Side-chain recognition at a β-strand site on a DUF6504 protein

A site built of β-strands poses a double chemical problem. Its backbone offers hydrogen bonds only to a partner held in register, while its side chains set nonpolar patches beside charged groups. Such a site, on a DUF6504 domain-containing protein from a Bacillota bacterium, was the target of a 78-residue minibinder.

Target sequence: MVEKIDEPVDVMAAFFGGRLVPRLFKWHGRRYAVKEVTSMWTDLEGQFRRYFYAVTTDAPNLYELVFSTKDLRWLLIKIYFD

Starting binder sequence: MDDDDDDDDDDYIKEFIEEFLKEVVKILKEEGSINDELLREVFSLAEQMSAEVKKQKSNGRVAMGSIRFKGFIFFLFI

Modelled complex:
Amino acid sequence: MVEKIDEPVDVMAAFFGGRLVPRLFKWHGRRYAVKEVTSMWTDLEGQFRRYFYAVTTDAPNLYELVFSTKDLRWLLIKIYFD
Amino acid sequence: MDDDDDDDDDDYIKEFIEEFLKEVVKILKEEGSINDELLREVFSLAEQMSAEVKKQKSNGRVAMGSIRFKGFIFFLFI
Repeated sequence: MVEKIDEPVDVMAAFFGGRLVPRLFKWHGRRYAVKEVTSMWTDLEGQFRRYFYAVTTDAPNLYELVFSTKDLRWLLIKIYFD
Repeated sequence: MDDDDDDDDDDYIKEFIEEFLKEVVKILKEEGSINDELLREVFSLAEQMSAEVKKQKSNGRVAMGSIRFKGFIFFLFI
């Protein structure tokens, strides 16, 4: 089961070794600690790259996040339910 | 300087920055790169970042703060 969210979220991320990785995000007043990034991919929105992350957290679902280099904003775009 | 809207945002920002600092310290401890003097430096950088984030939010924009330390750049996007 998949739910489309497409909502902005606040994010803490770390950049190390040429890679930006989300570590924590906040959505609807709840904090989600990123446990593992299970998939990463990119696309282009015009001339600006977007970075996508499928993450597990301390909650049971899989969360799909995107970082836009155009506006430096993060969105939660999908939740995957088991 | 504080508006009513900014008061709630200030509390939220403070809480998120505290969680950010906990994560930064955790990562730096795993690298074996933290002691009391370095911890004080990280807190000082975090205070500077907090002031900058609050200033950006008071201008009505999405805010970004960062700390560069030990080959990491730790970002906060609010």

All structures and effects described here were computed, and none was measured. In the starting model, the binder's second strand ran along target residues D10 to F16, and its first helix lay across target M12, R23, L24, K26 and R31. Each trial was compared with the reference, the best design up to that point. Substitutions always refer to the binder.

Trial 1. E15->D shortened a helix glutamate that only grazed target R31. The variant was predicted to bind more weakly and was dropped. The aspartate made no lasting contact with the target. Its shorter reach may have cost a marginal attraction to the arginine, and aspartate is also less suited to a helix.

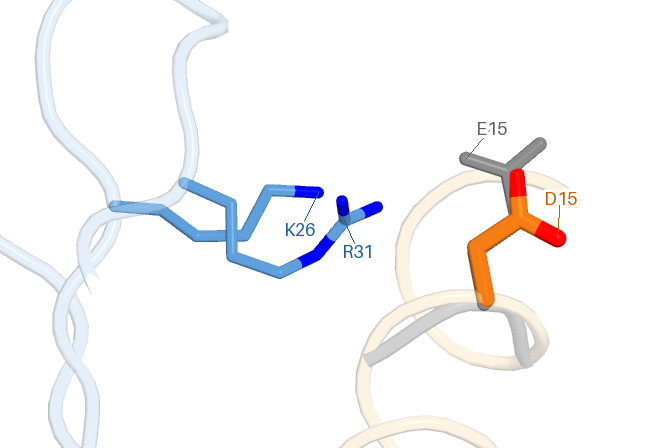
E15->D near target K26 and R31, with the old side chain in gray, the new one in orange and target residues in blue. Only one of the repeated predictions is pictured each time, with dashes for its possible hydrogen bonds; the description keeps to bonds found in a majority of the models.

Trial 2. F16->Y added a hydroxyl to a helix ring that rested on target D10, V11 and L24. Predicted binding became much weaker, and the starting design remained the reference. The variant could not be placed reliably on the target. The ring probably sat too snugly to admit a polar group, which would have needed both room and a hydrogen-bond partner.

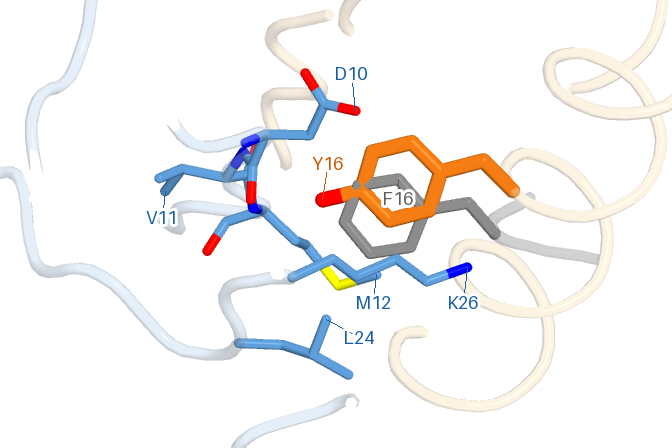
F16->Y among target D10, V11, M12, L24 and K26.

Trial 3. F72->M/I73->S altered neighbors in the binder's strand. F72 had touched target F16, while I73 lay against target F15 and shared a backbone hydrogen bond with it. The pair was predicted to bind far more weakly and was discarded. No dependable complex emerged. Removing an aromatic ring and a strand-favoring isoleucine together may have loosened this end of the strand, though their effects could not be separated.

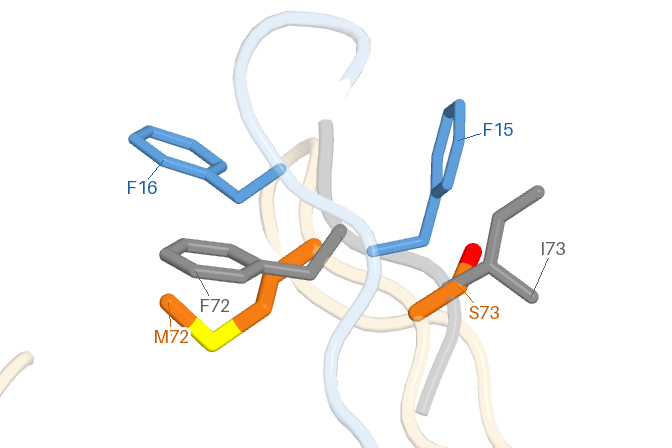
F72->M/I73->S beside target F15 and F16.

Trial 4. I27->Q/F75->V replaced a helix residue that leaned on target R23 and a strand residue that covered target F15 and L20, its backbone bonded to target A13. Much weaker binding was predicted, so neither was kept. The binder's position became uncertain. Valine suits a strand but could hardly span the surface the ring had covered, and the polar glutamine may have added to the loss.

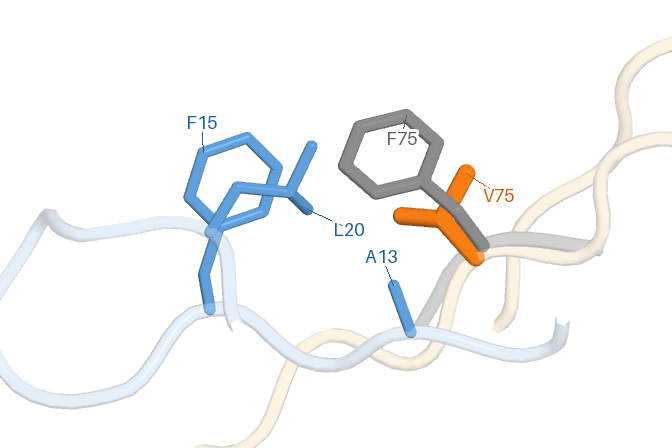
F75->V with target A13, F15 and L20.

Trial 5. F20->M/I78->V changed a helix residue lying on target M12 and the binder's last residue, which touched target D10. This design was predicted to bind more tightly and became the reference. Both new side chains kept the same partners, so the contacts did not explain the gain. A flexible methionine may have fitted target M12 better than a rigid ring, but neither substitution was tested alone.

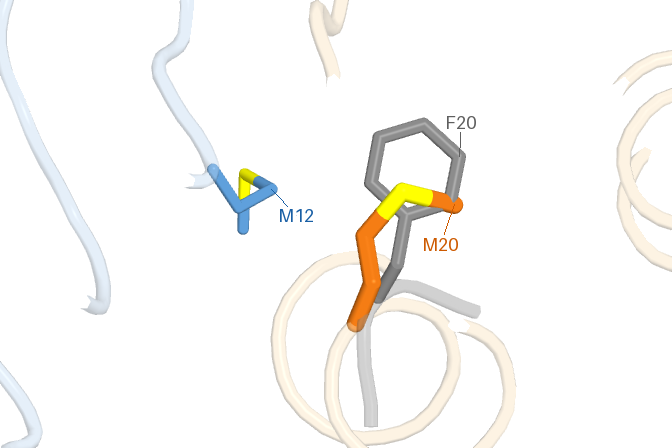
F20->M against target M12.

Trial 6. F16->V/F77->K removed aromatic rings from both helix and strand. Binder F16 had contacted target D10, V11, L24 and now K26, while F77 met target F67 and W74 and was hydrogen-bonded through its backbone to target V11. The prediction was for far weaker binding, and the reference stood. The modelled complex was unreliable. Valine probably left a gap, lysine brought charge to an aromatic patch, and either might have sufficed.

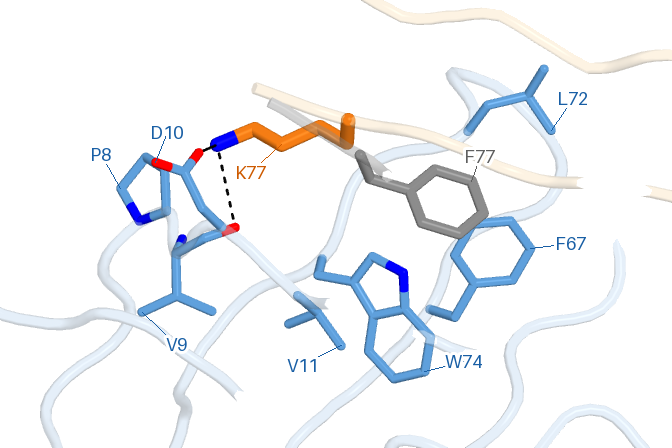
F77->K near target V11, F67, L72 and W74.

Trial 7. F74->Y/F75->L changed adjacent strand residues, the first resting on target A14 and the second on target F15 and L20. The variant was predicted to bind much more weakly and was set aside. Again there was no trustworthy binding geometry. As in trial 4, position 75 had lost its ring, which suggested that an aliphatic group was insufficient there, although the new hydroxyl at 74 could also have been responsible.

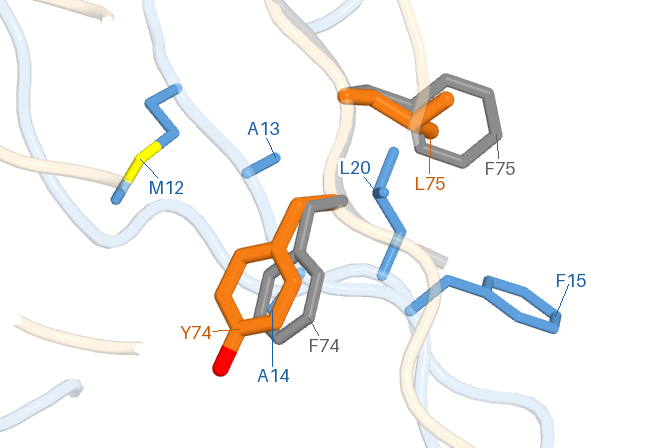
F74->Y/F75->L along target M12, A13, A14, F15 and L20.

Trial 8. F77->Y placed a hydroxyl on the ring that met target F67 and W74. Predicted binding was far weaker, and phenylalanine was retained. The tyrosine kept both aromatic partners and the backbone bond to target V11. With no contact lost, a plausible cause was the cost of stripping water from a hydroxyl in nonpolar surroundings.

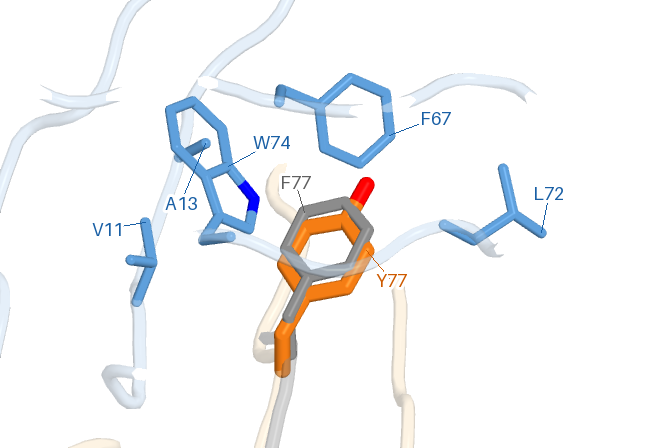
F77->Y with target V11, A13, F67, L72 and W74.

Trial 9. I73->E put an acid in place of the strand isoleucine that lay against target F15. The design was predicted to bind much more weakly than the reference and was not adopted. The backbone hydrogen bond to target F15 survived, but the side-chain packing disappeared. In this sequence context, the lost nonpolar contact apparently went uncompensated.

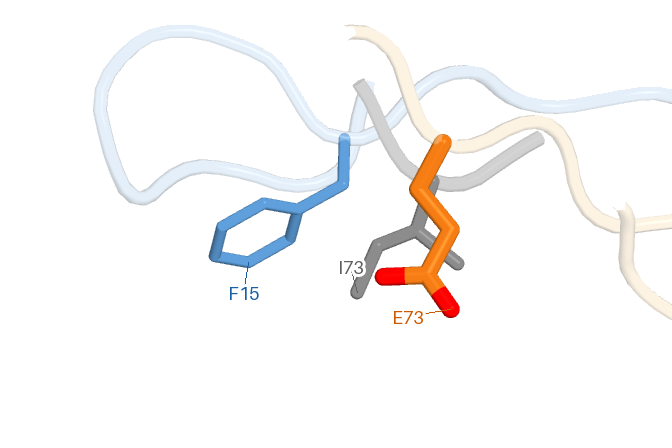
I73->E next to target F15.

Trial 10. F72->W enlarged the strand residue that touched target F16. Weaker binding was predicted, and the reference was unchanged. The indole retained that contact and also reached target A14. Wider coverage therefore did not by itself improve the design, for reasons the contacts left unclear.

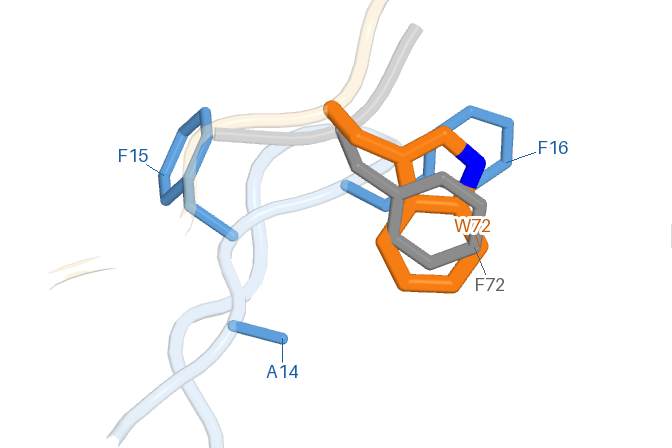
F72->W beside target A14, F15 and F16.

Trial 11. F74->L exchanged the ring over target A14 for a branched aliphatic group. This variant was predicted to bind far more weakly and was rejected. Leucine still touched target A14, and binder E19 gained a contact with target L24. Because alanine is so small, a broad ring may have been needed to fill the space above it.

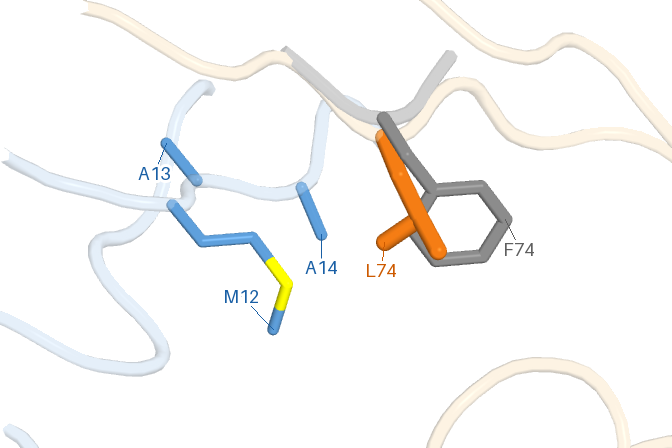
F74->L over target M12, A13 and A14.

Trial 12. V62->K/F72->W changed a loop valine that touched target R73, together with the phenylalanine on target F16. The combination was predicted to bind more tightly, and it became the new reference. W72 reached target A14 and F16 as in trial 10, while K62 lay against target R73 despite their like charges. Since the tryptophan alone had been unfavorable, the lysine made the difference in this pairing. The contacts did not show how, though an effect on the loop's conformation was conceivable.

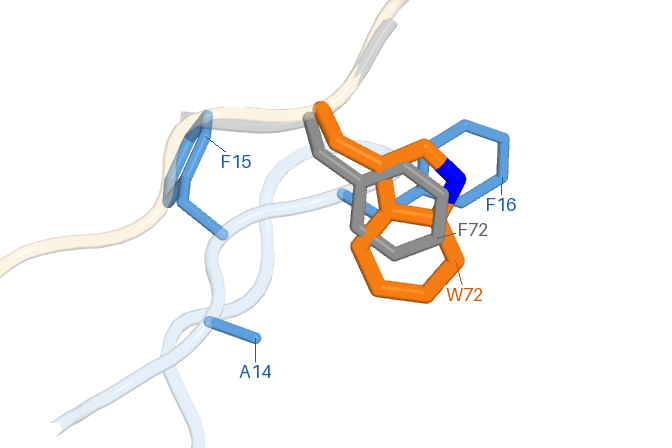
F72->W with target A14, F15 and F16.

Trial 13. I73->E was tried again, now alongside K62 and W72, on an isoleucine that still touched target F15. Tighter binding was predicted, and the substitution was carried forward. As in trial 9, the glutamate kept the backbone bond and lost the packing, but here binder F77 gained side-chain contact with target V11. The strand may have settled differently, or the acid may have balanced the added lysine. Whatever the cause, the same substitution had opposite effects in closely related backgrounds.

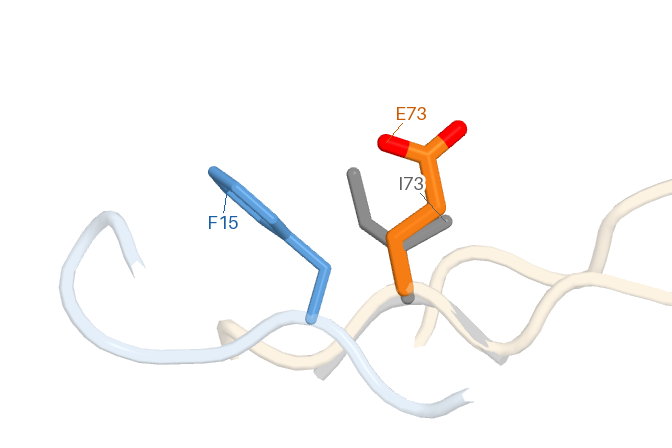
I73->E alongside target F15.

Trial 14. V24->A/F77->Y trimmed a helix valine that just brushed target M12 and modified the ring on target V11, F67 and W74. The pair was predicted to bind more weakly, so both were left out. A24 still brushed target M12, while Y77 kept its backbone bond and aromatic partners but no longer packed against target V11. This agreed with trial 8 in disfavoring the hydroxyl, although the alanine's share was unknown.

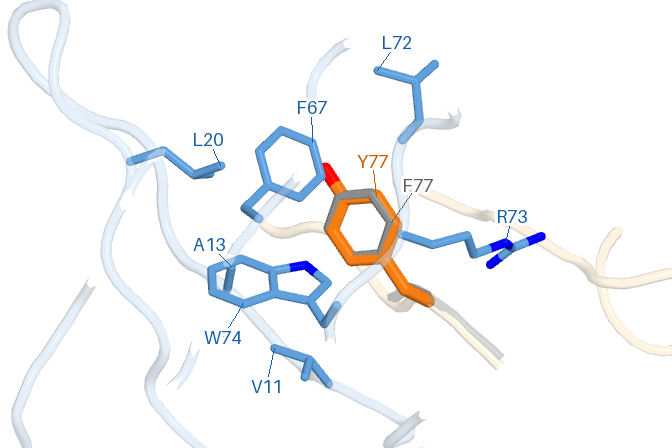
F77->Y among target V11, A13, L20, F67 and W74.

Trial 15. E23->K/E31->Q changed two helix glutamates. E23 had formed a salt bridge with target R23 and also touched target M12 and L24, whereas E31 made only glancing contact with target F16. Predicted binding was much weaker, and the reference held. No reliable arrangement of the chains was found. Turning an ion pair into a repulsion was the likelier cause, though it was not isolated.

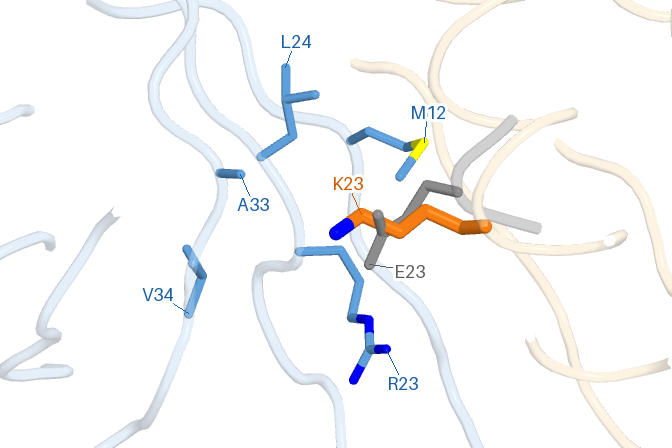
E23->K near target M12, R23 and L24.

Trial 16. E18->K reversed the charge of a helix residue that had no persistent target contact. The variant was predicted to bind about as tightly as the reference, which was kept. The lysine likewise stayed clear of the target, so charge at this position appeared to matter little.

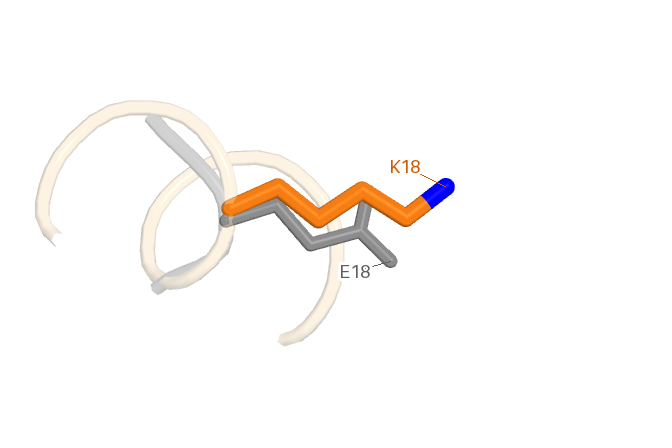
E18->K, with no target residue close enough to be drawn.

Trial 17. E19->F/F75->Y replaced a helix glutamate that was salt-bridged to target K26 and touched target R31, along with the strand ring on target F15 and L20. Far weaker binding was predicted, and neither substitution was kept. The binder could not be positioned with confidence. The loss of an ion pair, a hydroxyl forced against nonpolar residues, or both could have accounted for this.

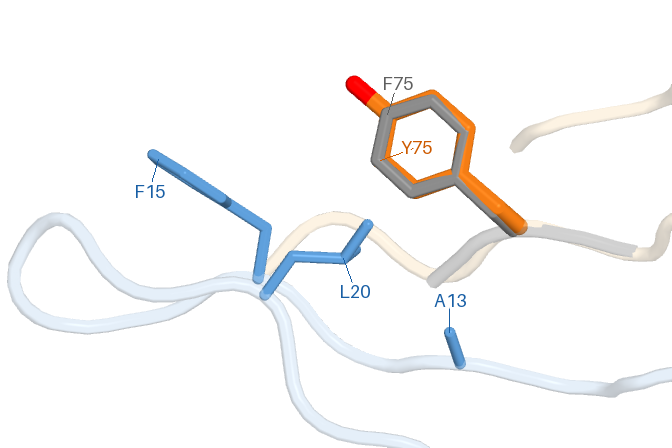
F75->Y with target A13, F15 and L20.

The best design was that of trial 13, which carried F20->M/V62->K/F72->W/I73->E/I78->V. Its modelled interface was confident, and it was predicted to bind much more tightly than the starting design.

Final binder sequence: MDDDDDDDDDDYIKEFIEEMLKEVVKILKEEGSINDELLREVFSLAEQMSAEVKKQKSNGRKAMGSIRFKGWEFFLFV

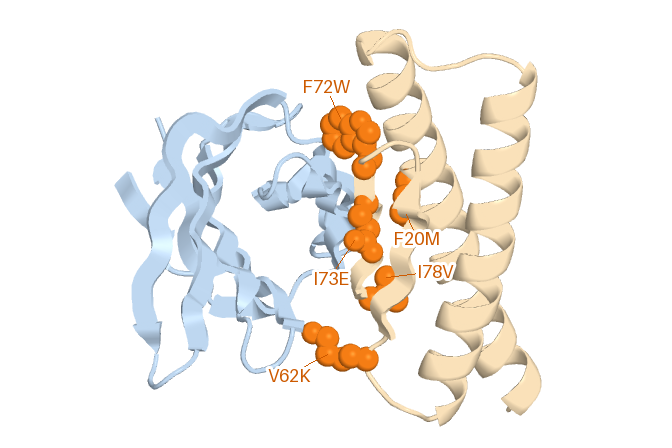
The final complex, with the target in pale blue, the binder in pale orange and side chains that differ from the start as orange spheres.

For this target, the predictions favored a binder strand whose backbone at positions 73, 75 and 77 paired with target F15, A13 and V11. They favored phenylalanine at binder position 74 over target A14, at 77 against target F67 and W74, and at helix position 16 against target V11 and L24. The same held at 75, on target F15 and L20, although that position was only changed in pairs. Tyrosines and smaller or charged replacements at these positions were best avoided, since every variant containing one fared worse.

Around this core, the predictions favored keeping binder E19 and E23 opposite target K26 and R23, again on paired evidence, and glutamate over aspartate at 15. Methionine at 20 and valine at 78 were favored together. Binder W72 was favored only in company with K62, and E73 only once both were present, so these residues were best treated as a set.